# Nanobody replacements against an SH3b domain-containing protein from Paracoccaceae

Target sequence: MRPHFAALLALMIATGCSAGSGAVVKGAGPDDLLKLREGPGLDRKIIIGLPDGTRLTRQNCVTTNGKVWCKVFLTDKPGVSGYVSADYLAHR

Starting nanobody, numbered sequentially like the target: QVQLVESGGGLVQPGRSLRLSCAASGYTIEDDIAAWYRQAPGKQRELVASIRDARIILYADSVKGRFTISRDNGKNTVYLQMNSLKPEDTAVYYCNVDLRKYWGQGTQVTVSS

In silico complex, binder last:
Amino acid sequence: MRPHFAALLALMIATGCSAGSGAVVKGAGPDDLLKLREGPGLDRKIIIGLPDGTRLTRQNCVTTNGKVWCKVFLTDKPGVSGYVSADYLAHR
Amino acid sequence: QVQLVESGGGLVQPGRSLRLSCAASGYTIEDDIAAWYRQAPGKQRELVASIRDARIILYADSVKGRFTISRDNGKNTVYLQMNSLKPEDTAVYYCNVDLRKYWGQGTQVTVSS
């Protein structure tokens, strides 16, 4: 019998690991959408378009050809994730 | 020649439901992102819902829990089920495919007592 509550707590998946930085889509404009892509770069397949005001959780960012791309997930639907240009992310 | 034809709009009382349909012709929508937008008088057009597939669906905050977007690829058609309608849902509703590339002519939804 191992009442190792500490081990079970460790398996609670350190609740802070998934919390990235809170962000919101800004500056895409009323006539366009920020593209959520499968990878960093304009040549990568578009998953879906995100309108201004969409709430995202930002994870890591990478620089590709002088542009910063951040991995994000939709804050309200974390199973939807991908990469966006950091130019259109604001802190929330 | 791509055409999107919306139908199902009308005048309804608050709290009621409508189902919008968008039938596509000249274009197969199966692998595209489909969406519904709406525009109320004096306002900018806003995204209401978009769908890539059953796992990847977005809704505007103002319609979450009340509206459901779906698609039937066998009928080449996109739907918007609108439940618990409110006066602020009054707008012309536009079907869109291919990330704002192809648009229907719109269908009026009016929610009023």

All structures and outcomes here were predicted by computation, and none was measured experimentally.

## I33Y + I56F + L58F

Binder Ile33, Ile56 and Leu58 all lay against target Ile48, with Ile56 also reaching Ile47 and Val80, and Leu58 reaching Leu74. Predicted affinity fell sharply, so the starting nanobody remained the parent sequence. No reliable binding mode emerged; three new rings may have crowded one patch.

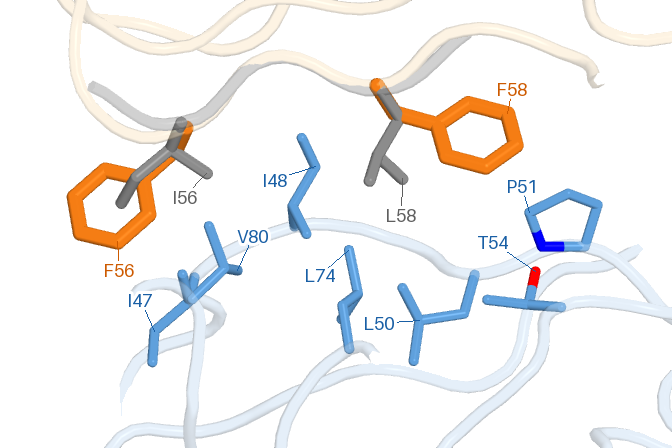
I56F and L58F overlaid on the earlier pose near target Ile47, Ile48 and Leu74, with old side chains gray, new ones orange and target residues blue. Only one of the repeated predictions is pictured each time, with dashes for its possible hydrogen bonds; a bond that most other predictions lack is treated as absent in the text.

## I51T + I56N + I57T

In CDR2, binder Ile51 had no steady contact, Ile56 met target Ile47, Ile48 and Val80, and Ile57 grazed Lys77. Predicted affinity rose greatly, and this became the parent sequence. Thr51 brushed target Ile48, Asn56 kept only Ile47, and the Thr57 backbone hydrogen-bonded to Lys77. Binder Arg55 also gained target Gly79. The more polar loop may have settled better, though no replacement was tested alone.

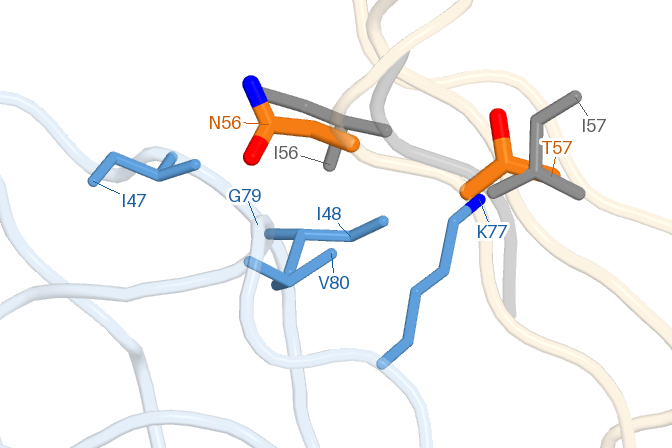
I56N and I57T beside target Ile47, Lys77 and Gly79.

## R55N + L58G

Binder Arg55 rested on target Gly79, and Leu58 on Ile48 and Leu74. The design ranked much worse and was dropped. Its placement was uncertain, perhaps because glycine left that hydrophobic patch uncovered.

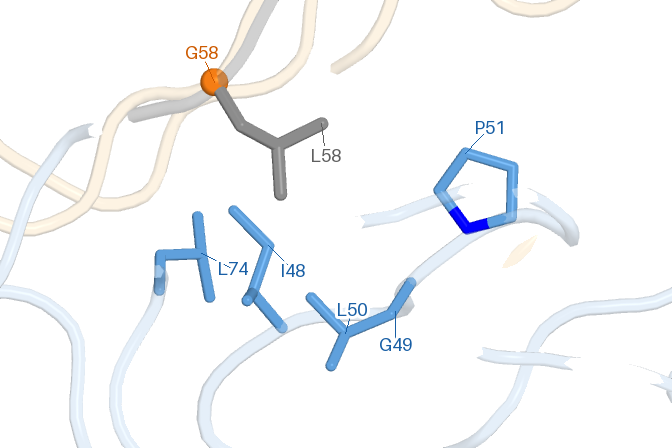
L58G overlaid on the earlier pose near target Ile48 and Leu74.

## R52M + A54P

Binder Arg52 lay along target Ile47 and hydrogen-bonded to the Ile46 and Ile47 backbone, despite the nearby positive Lys45. Ala54 skimmed Lys77. Predicted affinity decreased steeply, with no dependable complex. Methionine cannot donate those hydrogen bonds, and proline may have strained the loop.

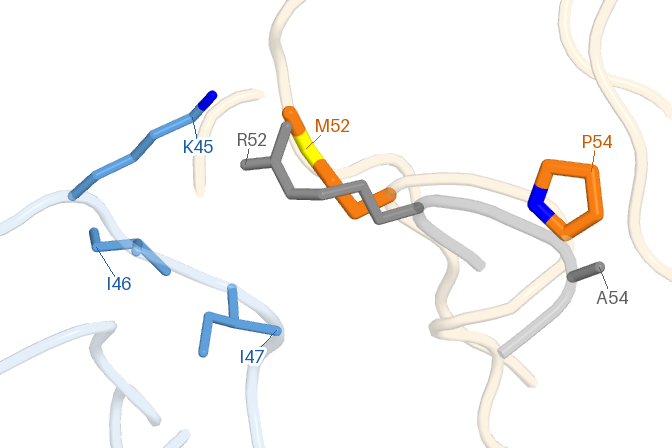
R52M and A54P with target Lys45, Ile46 and Ile47.

## N56L + T57Y + L58I

Binder Asn56 touched target Ile47, Thr57 bonded to Lys77, and Leu58 covered Ile48 and Leu74. By the score, the design was far inferior. Leu56 reached target Ile47, Ile48 and Val80, Ile58 traded Leu74 for Leu50 and Pro51, and Tyr57 only grazed Lys77. Binder Arg45 gained a salt bridge to target Asp31, while binder Arg55 left Gly79. The added contacts apparently did not repay the lost hydrogen bond and packing.

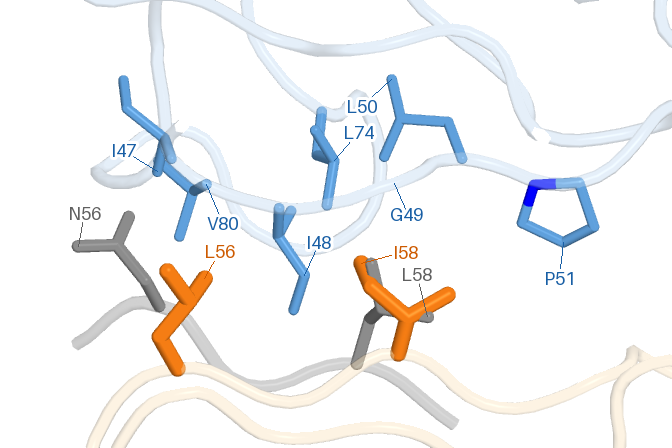
L58I and N56L among target Ile47, Ile48, Leu50 and Val80.

## I33Q + R55Y

Binder Ile33, in CDR1, sat on target Ile48, and Arg55 on Gly79. A large fall in predicted affinity followed. The model found no convincing arrangement, possibly because polar glutamine suited Ile48 poorly.

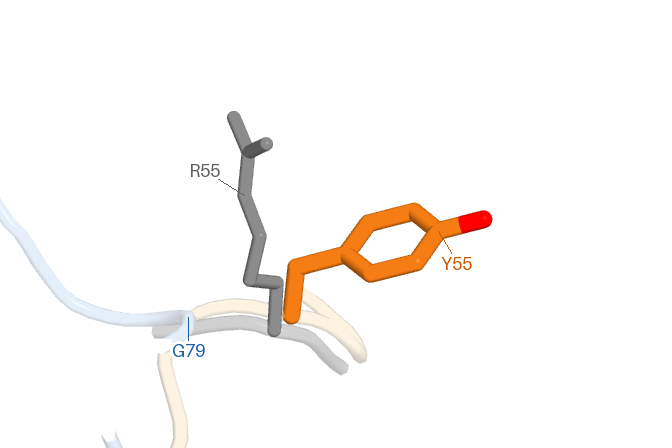
R55Y beside target Gly79.

## S50R + L99W + R100D

Binder Ser50 lightly touched target Ile48 and Gly49. In CDR3, Leu99 met Ile46, while Arg100 held Asp31 through a salt bridge and a hydrogen bond to its backbone. The design ranked far worse and docked unreliably. Aspartate plausibly turned the attraction to Asp31 into repulsion.

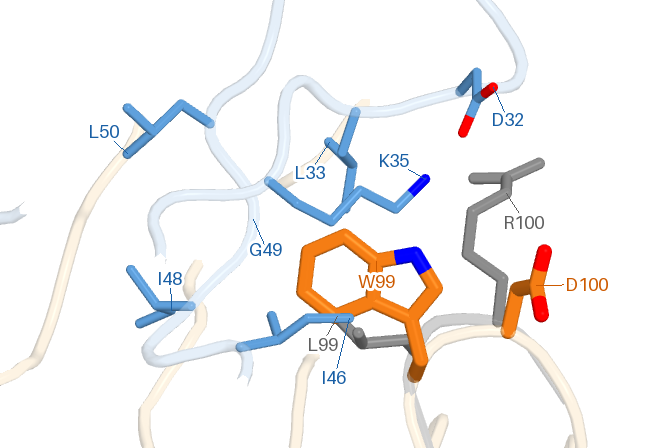
L99W and R100D overlaid on the earlier pose near target Asp32, Leu33 and Ile46.

## A54P + N56K + R100M

Binder Ala54 brushed target Lys77, Asn56 contacted Ile47, and Arg100 paired with Asp31. Predicted affinity fell heavily, leaving the binding mode unresolved. Neutral methionine could not preserve the salt bridge, although either CDR2 replacement might also have hurt.

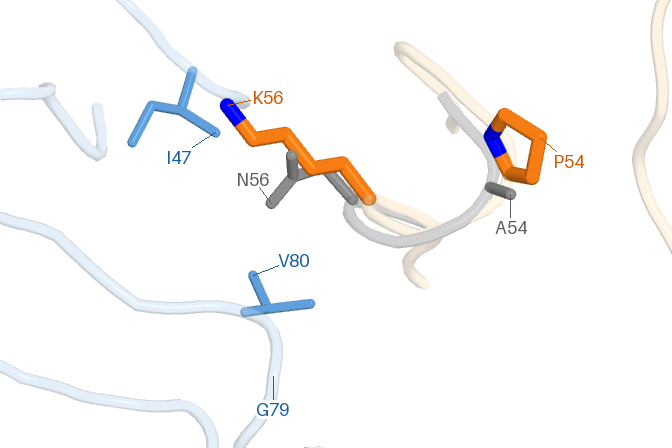
N56K and A54P overlaid on the earlier pose near target Ile47, Gly79 and Val80.

## L58Y + R100F

Binder Leu58 lay against target Ile48 and Leu74, and Arg100 against Asp31. The result was greatly inferior by the score, without a trustworthy pose. Losing the charge pair could have sufficed, so tyrosine's own effect remained unknown.

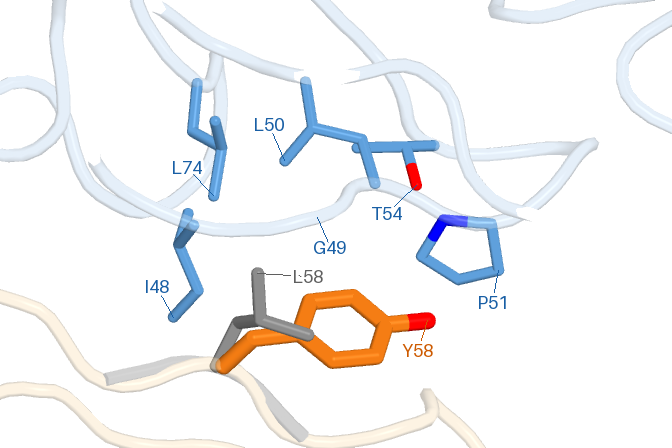
L58Y overlaid on the earlier pose near target Ile48, Thr54 and Leu74.

## S50M + R100Y

Binder Ser50 sat at the edge of target Ile48 and Gly49, while Arg100 engaged Asp31. Predicted affinity decreased sharply, and no clear complex formed. Tyrosine offered the aspartate no positive charge, and methionine may have been too large for serine's place.

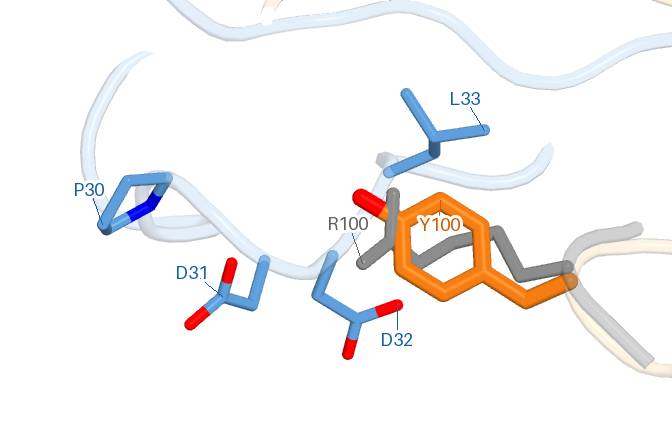
R100Y overlaid on the earlier pose beside target Pro30, Asp31 and Asp32.

## N56D + L99Y

Binder Asn56 and Leu99 contacted target Ile47 and Ile46, respectively. This pair ranked much worse and could not be placed with confidence. A charge beside one isoleucine, or a bulky ring beside the other, may have been unfavorable.

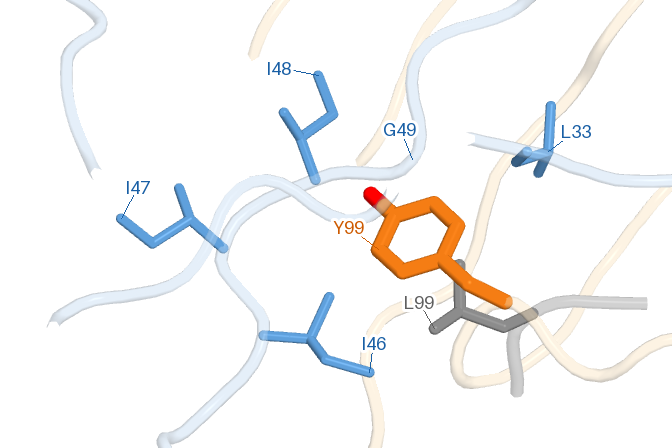
L99Y near target Leu33, Ile46 and Ile47.

## S50R + L99N

Binder Ser50 skimmed target Ile48 and Gly49, and Leu99 leaned on Ile46. Predicted affinity fell far below that of the parent sequence, with no settled pose. Arginine may have crowded the interface, while asparagine offered Ile46 little nonpolar surface.

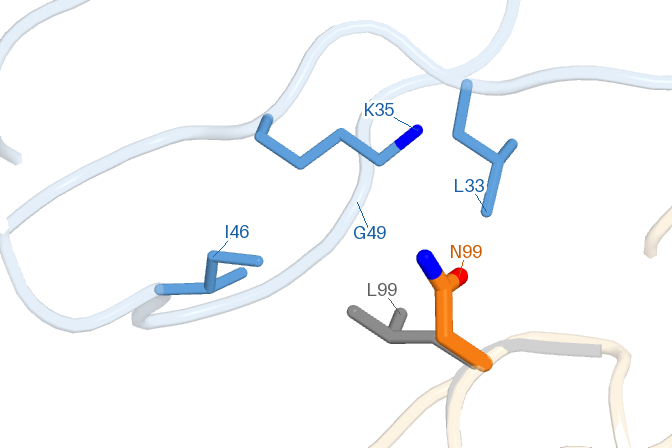
L99N overlaid on the earlier pose near target Leu33, Lys35 and Ile46.

## S50F + T57S + L99K

Binder Ser50 grazed target Ile48 and Gly49, Thr57 bonded to Lys77, and Leu99 touched Ile46. The score rated this design far inferior, and its orientation was uncertain. Bulk at position 50 or charge at 99 seemed likelier causes than the conservative T57S.

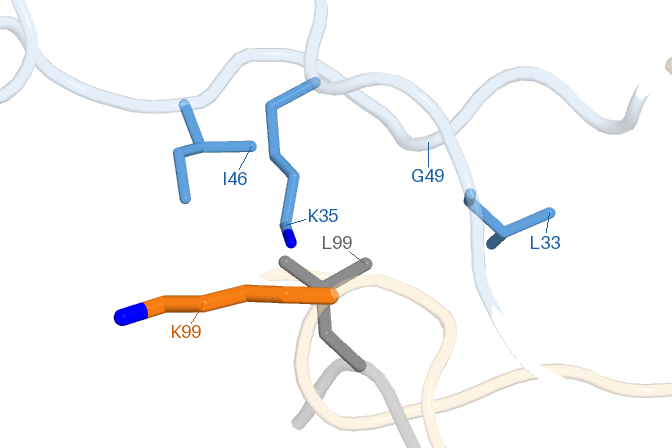
L99K near target Leu33, Lys35 and Ile46.

## R52T + R100K

Binder Arg52 bonded to the backbone of target Ile46 and Ile47, and Arg100 to Asp31. Predicted affinity decreased greatly. Thr52 kept only the Ile47 hydrogen bond, and Lys100 had no steady partner. Binder Arg45 took up target Asp31, but binder Ile33, Arg55 and Thr57 lost contacts. The interface appeared to have shifted, suggesting that charge alone did not substitute for arginine's reach and hydrogen bonding.

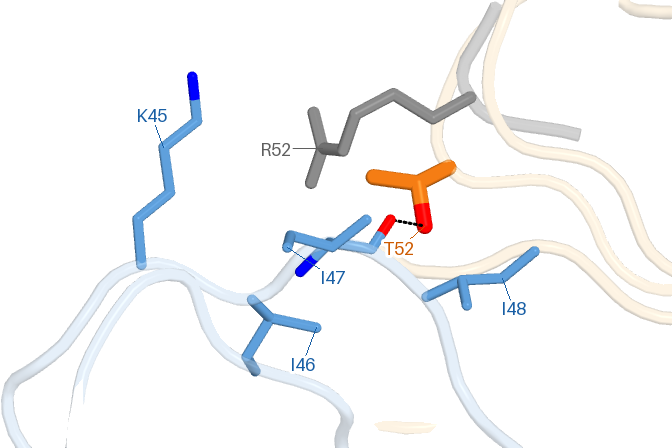
R52T beside target Lys45, Ile46 and Ile47.

## T51M + L58S + L99Q

Binder Thr51 brushed target Ile48, Leu58 covered Ile48 and Leu74, and Leu99 met Ile46. The design ranked far worse, with no credible docking. Turning both leucines polar probably weakened packing on the target's hydrophobic strand and its neighbors.

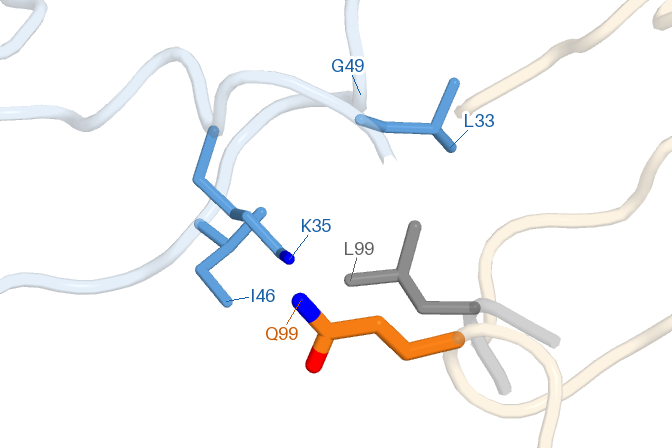
L99Q overlaid on the earlier pose near target Leu33, Lys35 and Ile46.

## R52K + T57A + R100T

Binder Arg52 gripped the backbone of target Ile46 and Ile47, Thr57 bonded to Lys77, and Arg100 paired with Asp31. There was a steep decrease in predicted affinity and no reliable pose. Lysine may not have reproduced arginine's spread of hydrogen bonds, and threonine could not form a salt bridge.

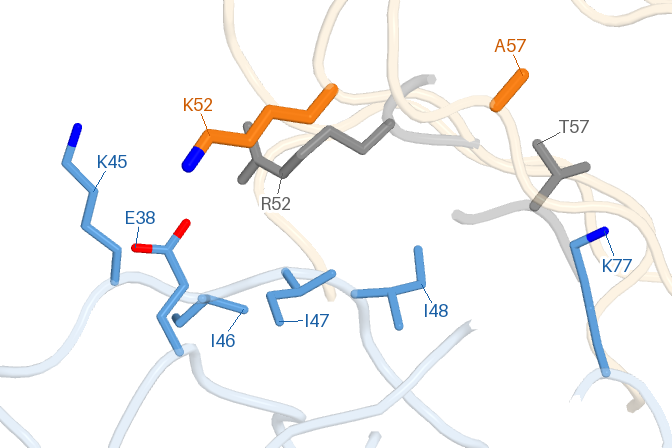
R52K and T57A with target Ile46, Ile47 and Lys77.

## T51E + L58W

Binder Thr51 made slight contact with target Ile48, and Leu58 lay on Ile48 and Leu74. Predicted affinity increased, and this design became the parent sequence. Glu51 still only brushed Ile48, whereas Trp58 left it to span target Leu50, Pro51 and Leu74 and hydrogen-bond to Thr54. Binder Ile33 gained target Ile47, Thr57 exchanged its backbone bond for another hydrogen bond to Lys77, and binder Arg55 left Gly79. Tryptophan's broad ring and NH donor plausibly explained the gain, though Glu51 may have contributed.

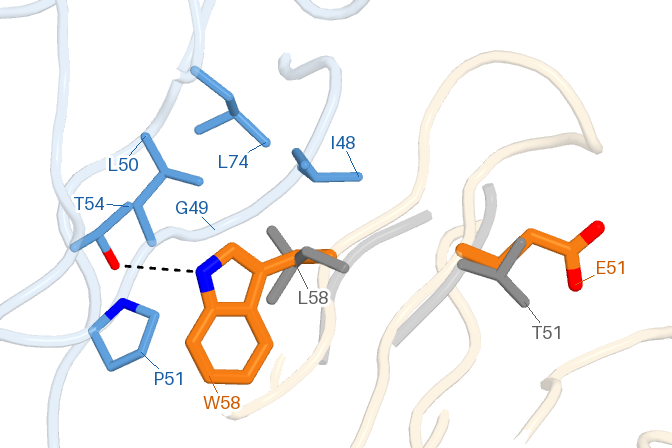
L58W and T51E with target Leu50, Pro51, Thr54 and Leu74.

## I33V + R52Y

Binder Ile33 spanned target Ile46, Ile47 and Ile48, and Arg52 bonded to the backbone of the first two. The design ranked much worse and was discarded. Val33 reached only Ile48, Tyr52 lay on target Lys45 and Ile47 without hydrogen bonds, and binder Arg100 lost its salt bridge to Asp31. Reduced packing and missing polar anchors probably both mattered.

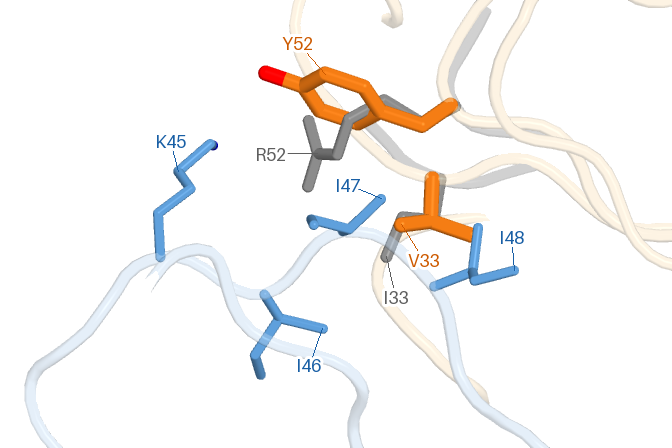
R52Y and I33V beside target Lys45, Ile46, Ile47 and Ile48.

## The resulting sequence and the target's preferences

The best design carried I51E + I56N + I57T + L58W, ranked far better than the start, and had a confidently predicted interface.

Final sequence: QVQLVESGGGLVQPGRSLRLSCAASGYTIEDDIAAWYRQAPGKQRELVASERDARNTWYADSVKGRFTISRDNGKNTVYLQMNSLKPEDTAVYYCNVDLRKYWGQGTQVTVSS

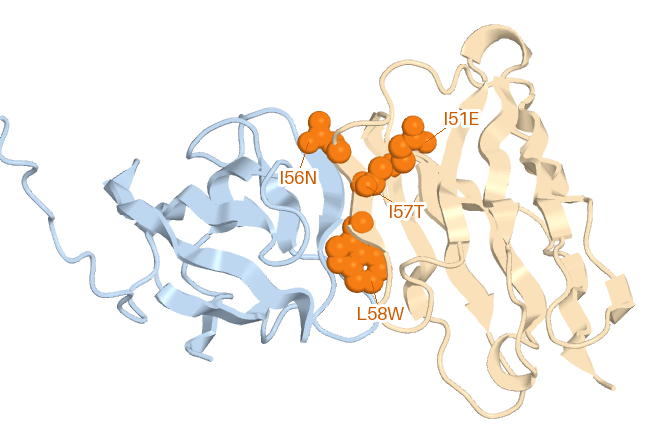
The whole final complex, with the target pale blue, the binder pale orange and side chains differing from the start as orange spheres.

The predictions favored aliphatic side chains, binder Ile33 and Leu99, against target Ile46 to Ile48. They favored tryptophan at binder position 58, covering target Leu50, Pro51 and Leu74 while bonding to Thr54. Small polar residues suited positions 56 and 57, with Asn56 on target Ile47 and Thr57 bonded to Lys77.

Two binder arginines appeared to be anchors: Arg52 on the backbone of target Ile46 and Ile47, and Arg100 on Asp31. Binder framework residues Leu47, Asp61 and Lys64 met target Pro51, Arg55 and Asp76, respectively, but were never varied.

The predictions disfavored replacing either arginine, even with lysine, enlarging binder Ser50, changing Ile33 or Leu99, and putting small residues at position 58. Every design combined replacements, so these single-position preferences remained inferences.